# Shaping a minibinder against gluconokinase

The target is bacterial gluconokinase: MPSSRPAPAILSLANVSANMKYGNIVVMGVAGCGKSSVGRLLAEAIGARFIEGDSFHPPENIQRMRAGIPLGDDDRAGWLANLAAQLRQGRDSGEPLVLACSALKRRYRDVLRDGDPGLRFVHLYGDKALIAERMRERSGHFMPESLLDSQFRDLEAPGADESAIPCDVSLPPEALLPRILAELG

The starting minibinder is: SREELLRRIARLAEEQLEAFDSDDPDAVRRFREIARETRALVRERDSEEAFELLRHLVDLVAEARQ

Co-folded model of the target and the binder:
């Protein structure tokens, strides 16, 4: 190979390093933290598909919500199994994906890891007031305090053994992206 | 698909608005506010946040029935 500049078409595409370093990624956090915004930017940067986790709820969960029945942990199991299957397909096909999913409890993250043991989590974190303010500033919408209270109660921040990438949502998504890529690489 | 999810959220949010029954006027006002925000997020195609508000509406309907 010539030594002065990349000559092969792979190197000229400028994203070989990103593809070689990256597998499936889950962007996690409470409602309003920006999971989809960061997830879309990350997927674009690494050449992965972006998936909204909530679109994979089984029909039974939708029917329960129509009937006014809240989704409990047992209802979440089928949903998490569907997401784990998507992660497994991405791993097996060599076409990794970026998945937006709250994944607030360690047990939920463990189910996702059953789909892909090499899965990495990006944890978008911030306090309630910051997240509520971000939602209002970004879109003009409010996030109900009762919803945020509930999700912060559920949140089990990733432990050190999970090798998650913590990202402070006080920074905008565009500023978070280079930090995430550095930690992945 | 994301479009299909957005349509489901909008329909379910309307169904929750019709199902919500409370004697507390503050609770009714807050519920209607959340339902309005859910529909606004659907119009802006923010399916992640719209879905989270929909789940919250379902929780509130269930709480009001208890």
């Amino acid at each position: 190979m010539p030594s002065s500049r990349p000559a092969p078409a792979i190197l000229s595409l400028a994203n070989v390093s990103a593809n070689m370093k990256y597998g499936n990624i889950v962007v996690m956090g409470v409602a309003g933290c920006g999971k989809s915004s960061v997830g879309r930017l990350l997927a674009e940067a690494i050449g992965a598909r972006f998936i909204e986790g909530d679109s994979f709820h089984p029909p039974e969960n939708i029917q329960r919500m129509r009937a006014g029945i809240p989704l409990g942990d047992d209802d979440r199991a089928g949903w998490l199994a569907n997401l784990a299957a998507q992660l497994r397909q991405g791993r097996d096909s060599g076409e990794p994906l970026v998945l937006a999913c709250s994944a607030l409890k360690r047990r939920y993250r463990d189910v996702l890891r059953d789909g892909d043991p090499g899965l990495r989590f990006v944890h978008l974190y911030g306090d309630k007031a910051l997240i509520a303010e971000r939602m209002r500033e970004r879109s003009g919408h409010f996030m109900p305090e009762s919803l945020l209270d509930s999700q912060f109660r559920d949140l089990e921040a990733p432990g050190a053994d999970e090798s998650a990438i913590p990202c402070d949502v006080s920074l905008p998504p565009e500023a978070l992206l280079p930090r995430i890529l550095a930690e992945l690489g | 698909s994301r479009e299909e999810l957005l349509r489901r959220i909008a329909r379910l949010a309307e169904e929750q608005l019709e199902a919500f029954d409370s004697d507390d006027p503050d609770a009714v006002r807050r519920f209607r506010e959340i339902a309005r925000e859910t529909r606004a997020l659907v119009r802006e195609r923010d399916s992640e946040e719209a879905f989270e508000l929909l789940r919250h509406l379902v929780d509130l309907v269930a709480e009001a029935r208890q």

Every structure and outcome described here is a computational prediction, not a measurement.

## Helices 2 and 3

What does E37K+A40R do to the starting design? It is computed to be strongly unfavorable, with no reliable bound pose. Binder E37 hydrogen-bonds to target H141 and rests against it and F142, while binder A40 only grazes H141. Two long, positive side chains may suit this loop poorly, though their effects cannot be separated.

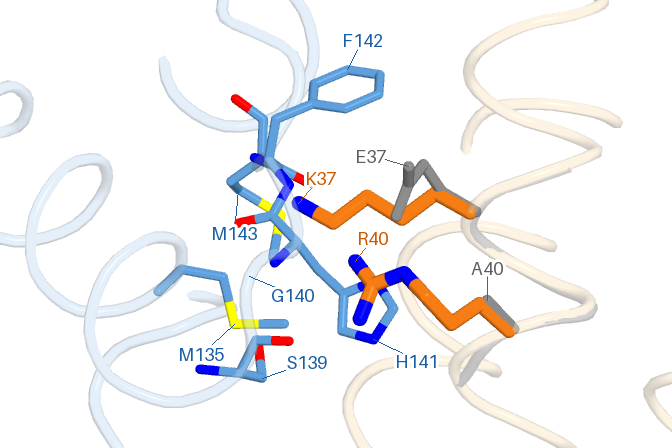
E37K+A40R is overlaid on the earlier pose near target H141 and F142, with old side chains gray, new ones orange and target residues blue. The close-ups each come from a single predicted structure, whose polar contacts are dashed; the text goes by what most predictions agree on, which may be fewer bonds.

How about I34F+F51N+H56Y? This candidate is expected to be a much weaker binder than the start, and its placement is uncertain. Originally, binder I34 meets target P144, binder F51 lies against target D54, H57 and M65, and binder H56 hydrogen-bonds to target S146. Shrinking one side chain while enlarging two could spoil the fit at any of these sites.

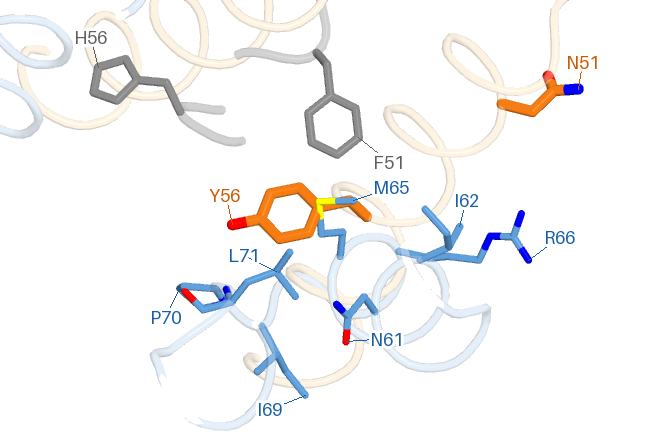
H56Y+F51N is overlaid on the earlier pose, with target I62, M65 and P70 among the residues drawn.

And if H56E joins the first pair, giving E37K+A40R+H56E? The combination is computed to be far less favorable than the start, again without a trustworthy pose. It replaces the histidine that touches target P144, S146 and L147, but since E37K+A40R already fares badly, we learn little about H56E itself.

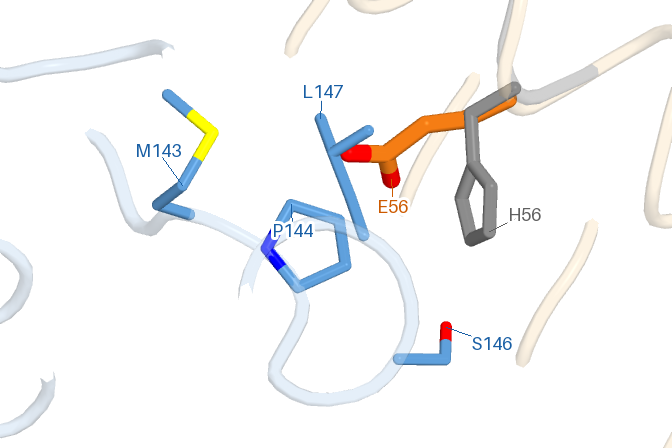
H56E is overlaid on the earlier pose beside target P144, S146 and L147.

## Around target E52, D54 and S55

What happens with S47L alone? It is expected to make a much stronger binder, and the candidate becomes the running best. Serine hardly reaches target E52, whereas leucine settles against target E52 and S55, probably burying more surface. Other contacts appear too: binder R2 forms a salt bridge with target E52, binder F51 reaches target I62, and binder H56 hydrogen-bonds to the backbone of target L147.

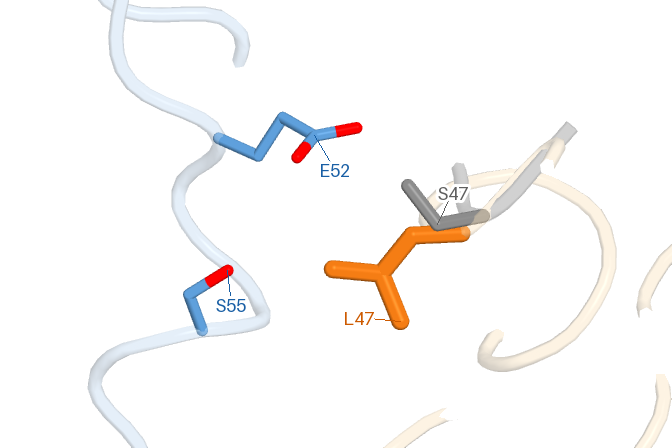
S47L is shown with target E52 and S55.

With L47 in place, how does L12K+E44L+E48L fare? It is computed to be highly unfavorable, and no dependable pose emerges. In the running best, binder L12 leans on target R66, binder E44 hydrogen-bonds to target H141, and binder E48 bonds to the backbone of target G53 and D54. Leucine side chains cannot make those hydrogen bonds, which may explain part of the loss.

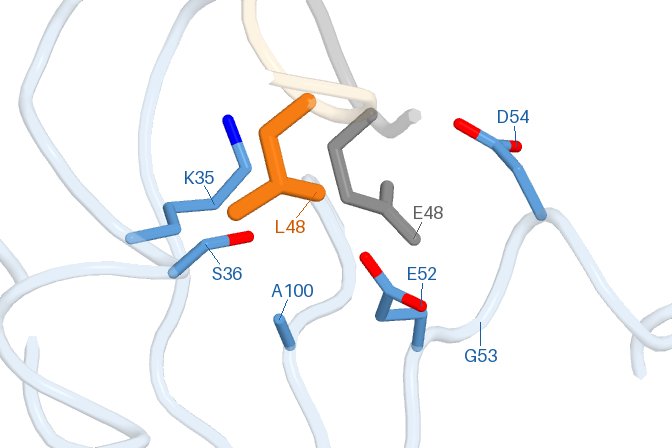
E48L is overlaid on the earlier pose near target K35, S36, G53 and D54.

Where does E37Q+L47Y+E49Y land? A much weaker binder than the running best is expected. Binder Y47 meets target D54 and S55, giving up leucine's contact with target E52. Binder Y49 touches target M135 and M143 but loses glutamate's hydrogen bond to the target G32 backbone, while binder Q37 shifts its hydrogen bond from target H141 to the F142 backbone. Packing against target H141, M143 and P144 also thins elsewhere, suggesting that the bulky rings may disturb the overall fit.

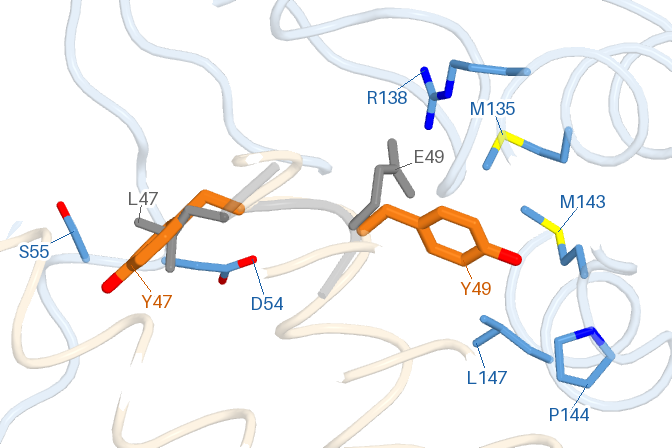
E49Y+L47Y is shown with target D54, S55, M135 and M143.

## The target's arginines and K35

What comes of R2E+R55M? The pair is computed to be favorable and joins L47 in the running best. Binder R55 sits close to target R76, and neutral methionine removes that like-charge pairing while only brushing target M65, L71 and R76. R2E removes a similar pairing with target R40, at the cost of the salt bridge to target E52. Reduced repulsion is a plausible explanation, but neither mutation is tested alone.

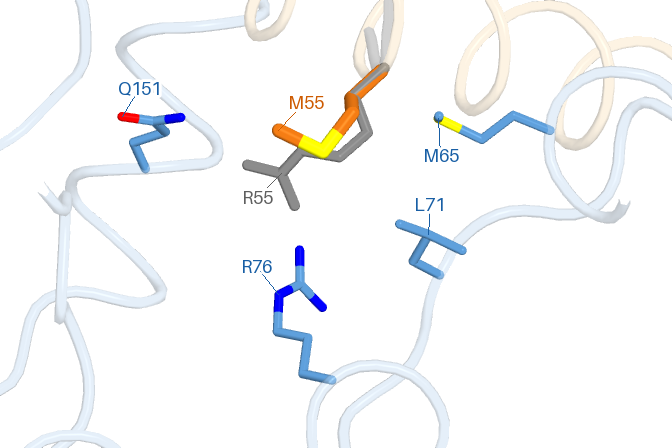
R55M is shown with target M65, L71, R76 and Q151.

How does this running best respond to E48Y? The mutation is computed to be strongly unfavorable, leaving the binder without a credible pose. In the running best, binder E48 now forms a salt bridge with target K35 and hydrogen-bonds to target S36. Its partners vary between models, but a large, uncharged ring probably cannot replace the polar contacts of its carboxylate.

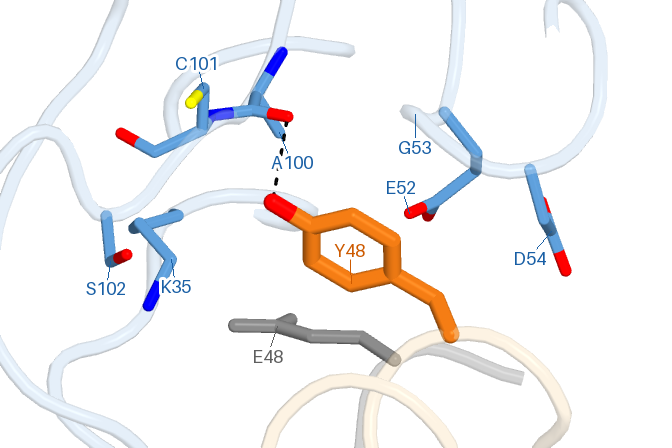
E48Y is shown with target K35, E52, G53 and D54.

What about E2R+R8E+L12I, all on helix 1? This candidate is expected to be a stronger binder and takes over as the running best. Where binder R8 touches target I62, E8 forms a salt bridge with target R66, and binder I12 keeps leucine's contact with that arginine. Restoring binder R2 brings back both its bridge to target E52 and its proximity to target R40. The added salt bridges may account for the gain, though the credit belongs to the set.

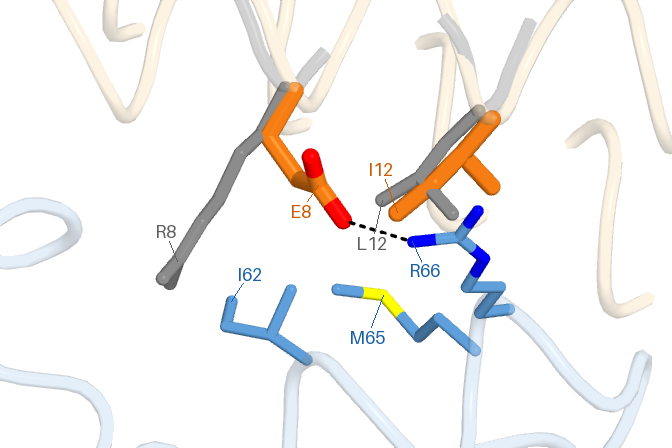
L12I+R8E is shown with target I62, M65 and R66.

## Along helix 3 and its neighbors

Does L5H+L47K help or hurt? It is computed to be very unfavorable against the running best. Binder K47 makes salt bridges with target E52 and D54 and a hydrogen bond to target S55, while position 5 stays at the margin. Binder L54 loses contact with target M65, but the contacts do not readily explain so large a drop.

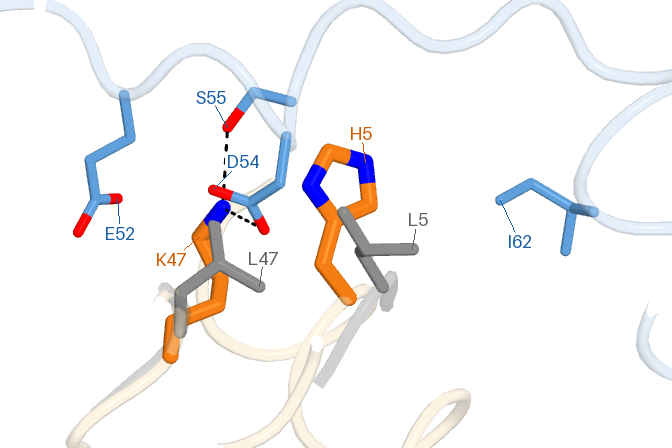
L47K+L5H is shown with target E52, D54, S55 and I62.

What difference does E33K+L53F make? Predicted binding is about unchanged, so the running best stands. Binder K33 lies against target F142 just as glutamate does. Binder F53 keeps leucine's contacts with target M143 and P144 and adds M135 and L147. This hydrophobic patch seems to have room for a ring, although the pair brings no net benefit.

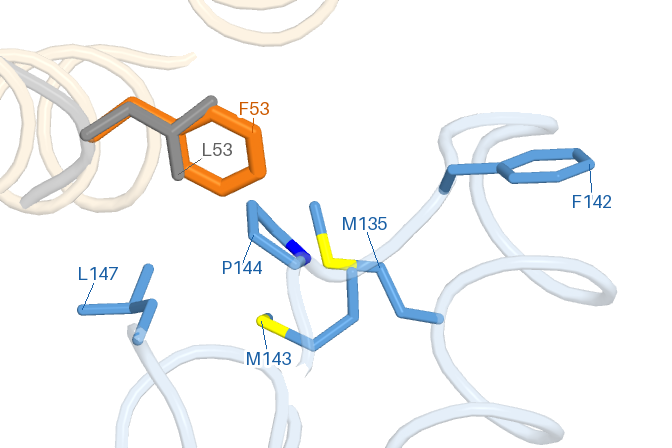
L53F is shown with target M135, M143, P144 and L147.

How does L47F+H56Q compare? It is expected to be a far weaker binder than the running best. Binder Q56 preserves histidine's hydrogen bonds to target S146 and the L147 backbone. Binder F47, like tyrosine earlier, leaves target E52 for D54 and S55. Elsewhere, binder E49 gains a salt bridge to target R138, but binder Q16 and E33 lose contacts with target M65 and F142, respectively. The ring at 47 is a reasonable suspect, though it is never tested alone.

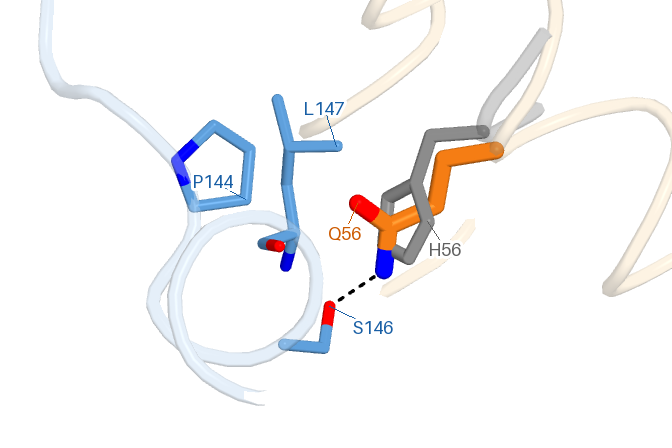
H56Q is shown with target P144, S146 and L147.

## Binder positions 51 and 52

What follows from F51N+E52S? The pair is computed to be unfavorable relative to the running best. Binder F51 spans target D54, H57, I62 and M65, whereas N51 meets only D54, albeit with a hydrogen bond. Binder S52 loses glutamate's hydrogen bonds to target S102 and Q151 and scarcely reaches target A31. The shorter side chains probably leave this region underfilled.

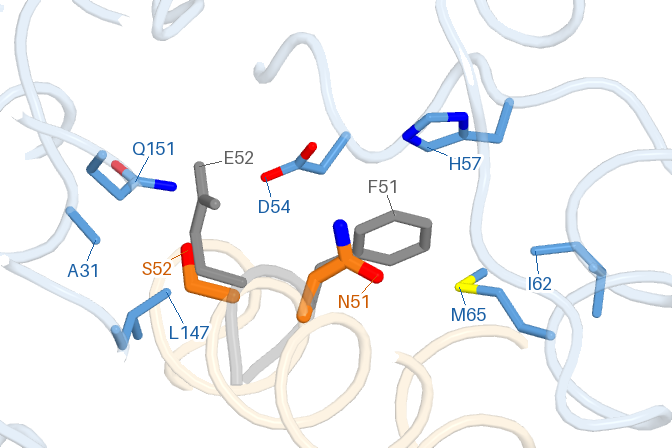
F51N+E52S is shown with target A31, D54, H57, I62, M65 and Q151.

And E33R+F51V+E52D? A weaker binder than the running best is expected here too. Binder R33 retains the contact with target F142, but V51 keeps only target D54 among the ring's partners. Binder D52 stays near the like charge of target D54 while losing the bonds to target S102 and Q151. Lost reach is again a likely cause.

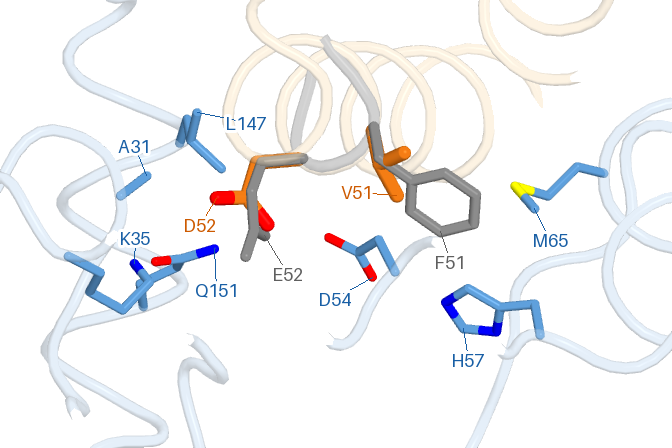
E52D+F51V is shown with target A31, D54, H57, M65 and Q151.

What does R11E+E52V+D59N bring? It is computed to be roughly neutral and is not carried forward. Binder E11 turns a like-charge pairing with target R66 into a salt bridge, and position 59 still only skims target P70. Binder V52 gives up glutamate's hydrogen bonds, but avoids the repulsion from target D54 and nestles against target A31 and L147. Gains and losses may cancel. The result also hints that losing F51 matters more than losing binder E52 in the previous two candidates.

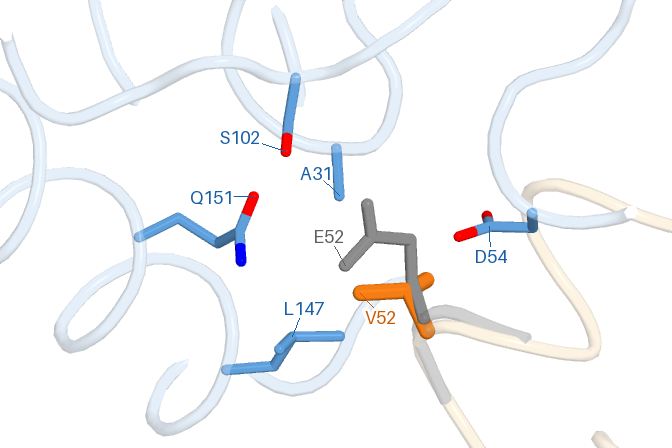
E52V is shown with target A31, D54, S102, L147 and Q151.

## The whole interface

The best design in the series carries R8E+L12I+S47L+R55M and is expected to be a much stronger binder than the start, with a confidently predicted interface.

Its sequence is: SREELLREIARIAEEQLEAFDSDDPDAVRRFREIARETRALVRERDLEEAFELLMHLVDLVAEARQ

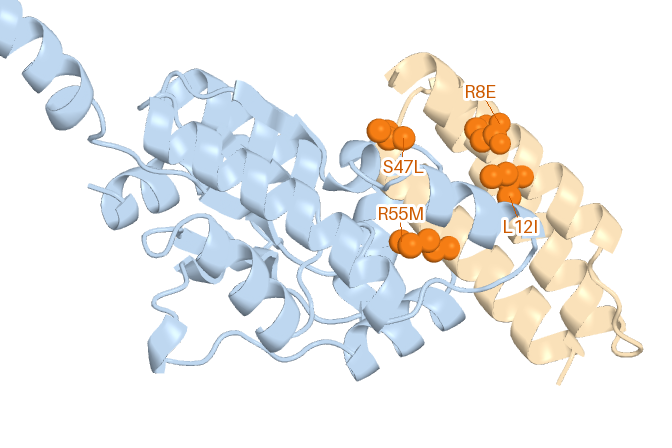
The whole final complex is shown with the target pale blue, the binder pale orange and the side chains that differ from the start as orange spheres.

The predictions favor a binder anchored by helix 3. The clearest preferences, each backed by a single mutation, are leucine over serine at 47, against target E52, and glutamate over tyrosine at 48, for polar contacts. Combined mutations suggest keeping a large hydrophobic ring at 51 to span target D54, H57, I62 and M65. They also point to a neutral residue at 55 near target R76, an acidic one at 8 facing target R66, and hydrogen-bonding glutamates at 37 and 44 beside target H141.

Binder positions 33, 52 and 53 appear more tolerant. The predictions disfavor candidates with an aromatic residue or lysine at 47, leucine or tyrosine at 48, a small side chain at 51, or positive charges at both 37 and 40, though most of these changes appear only alongside others.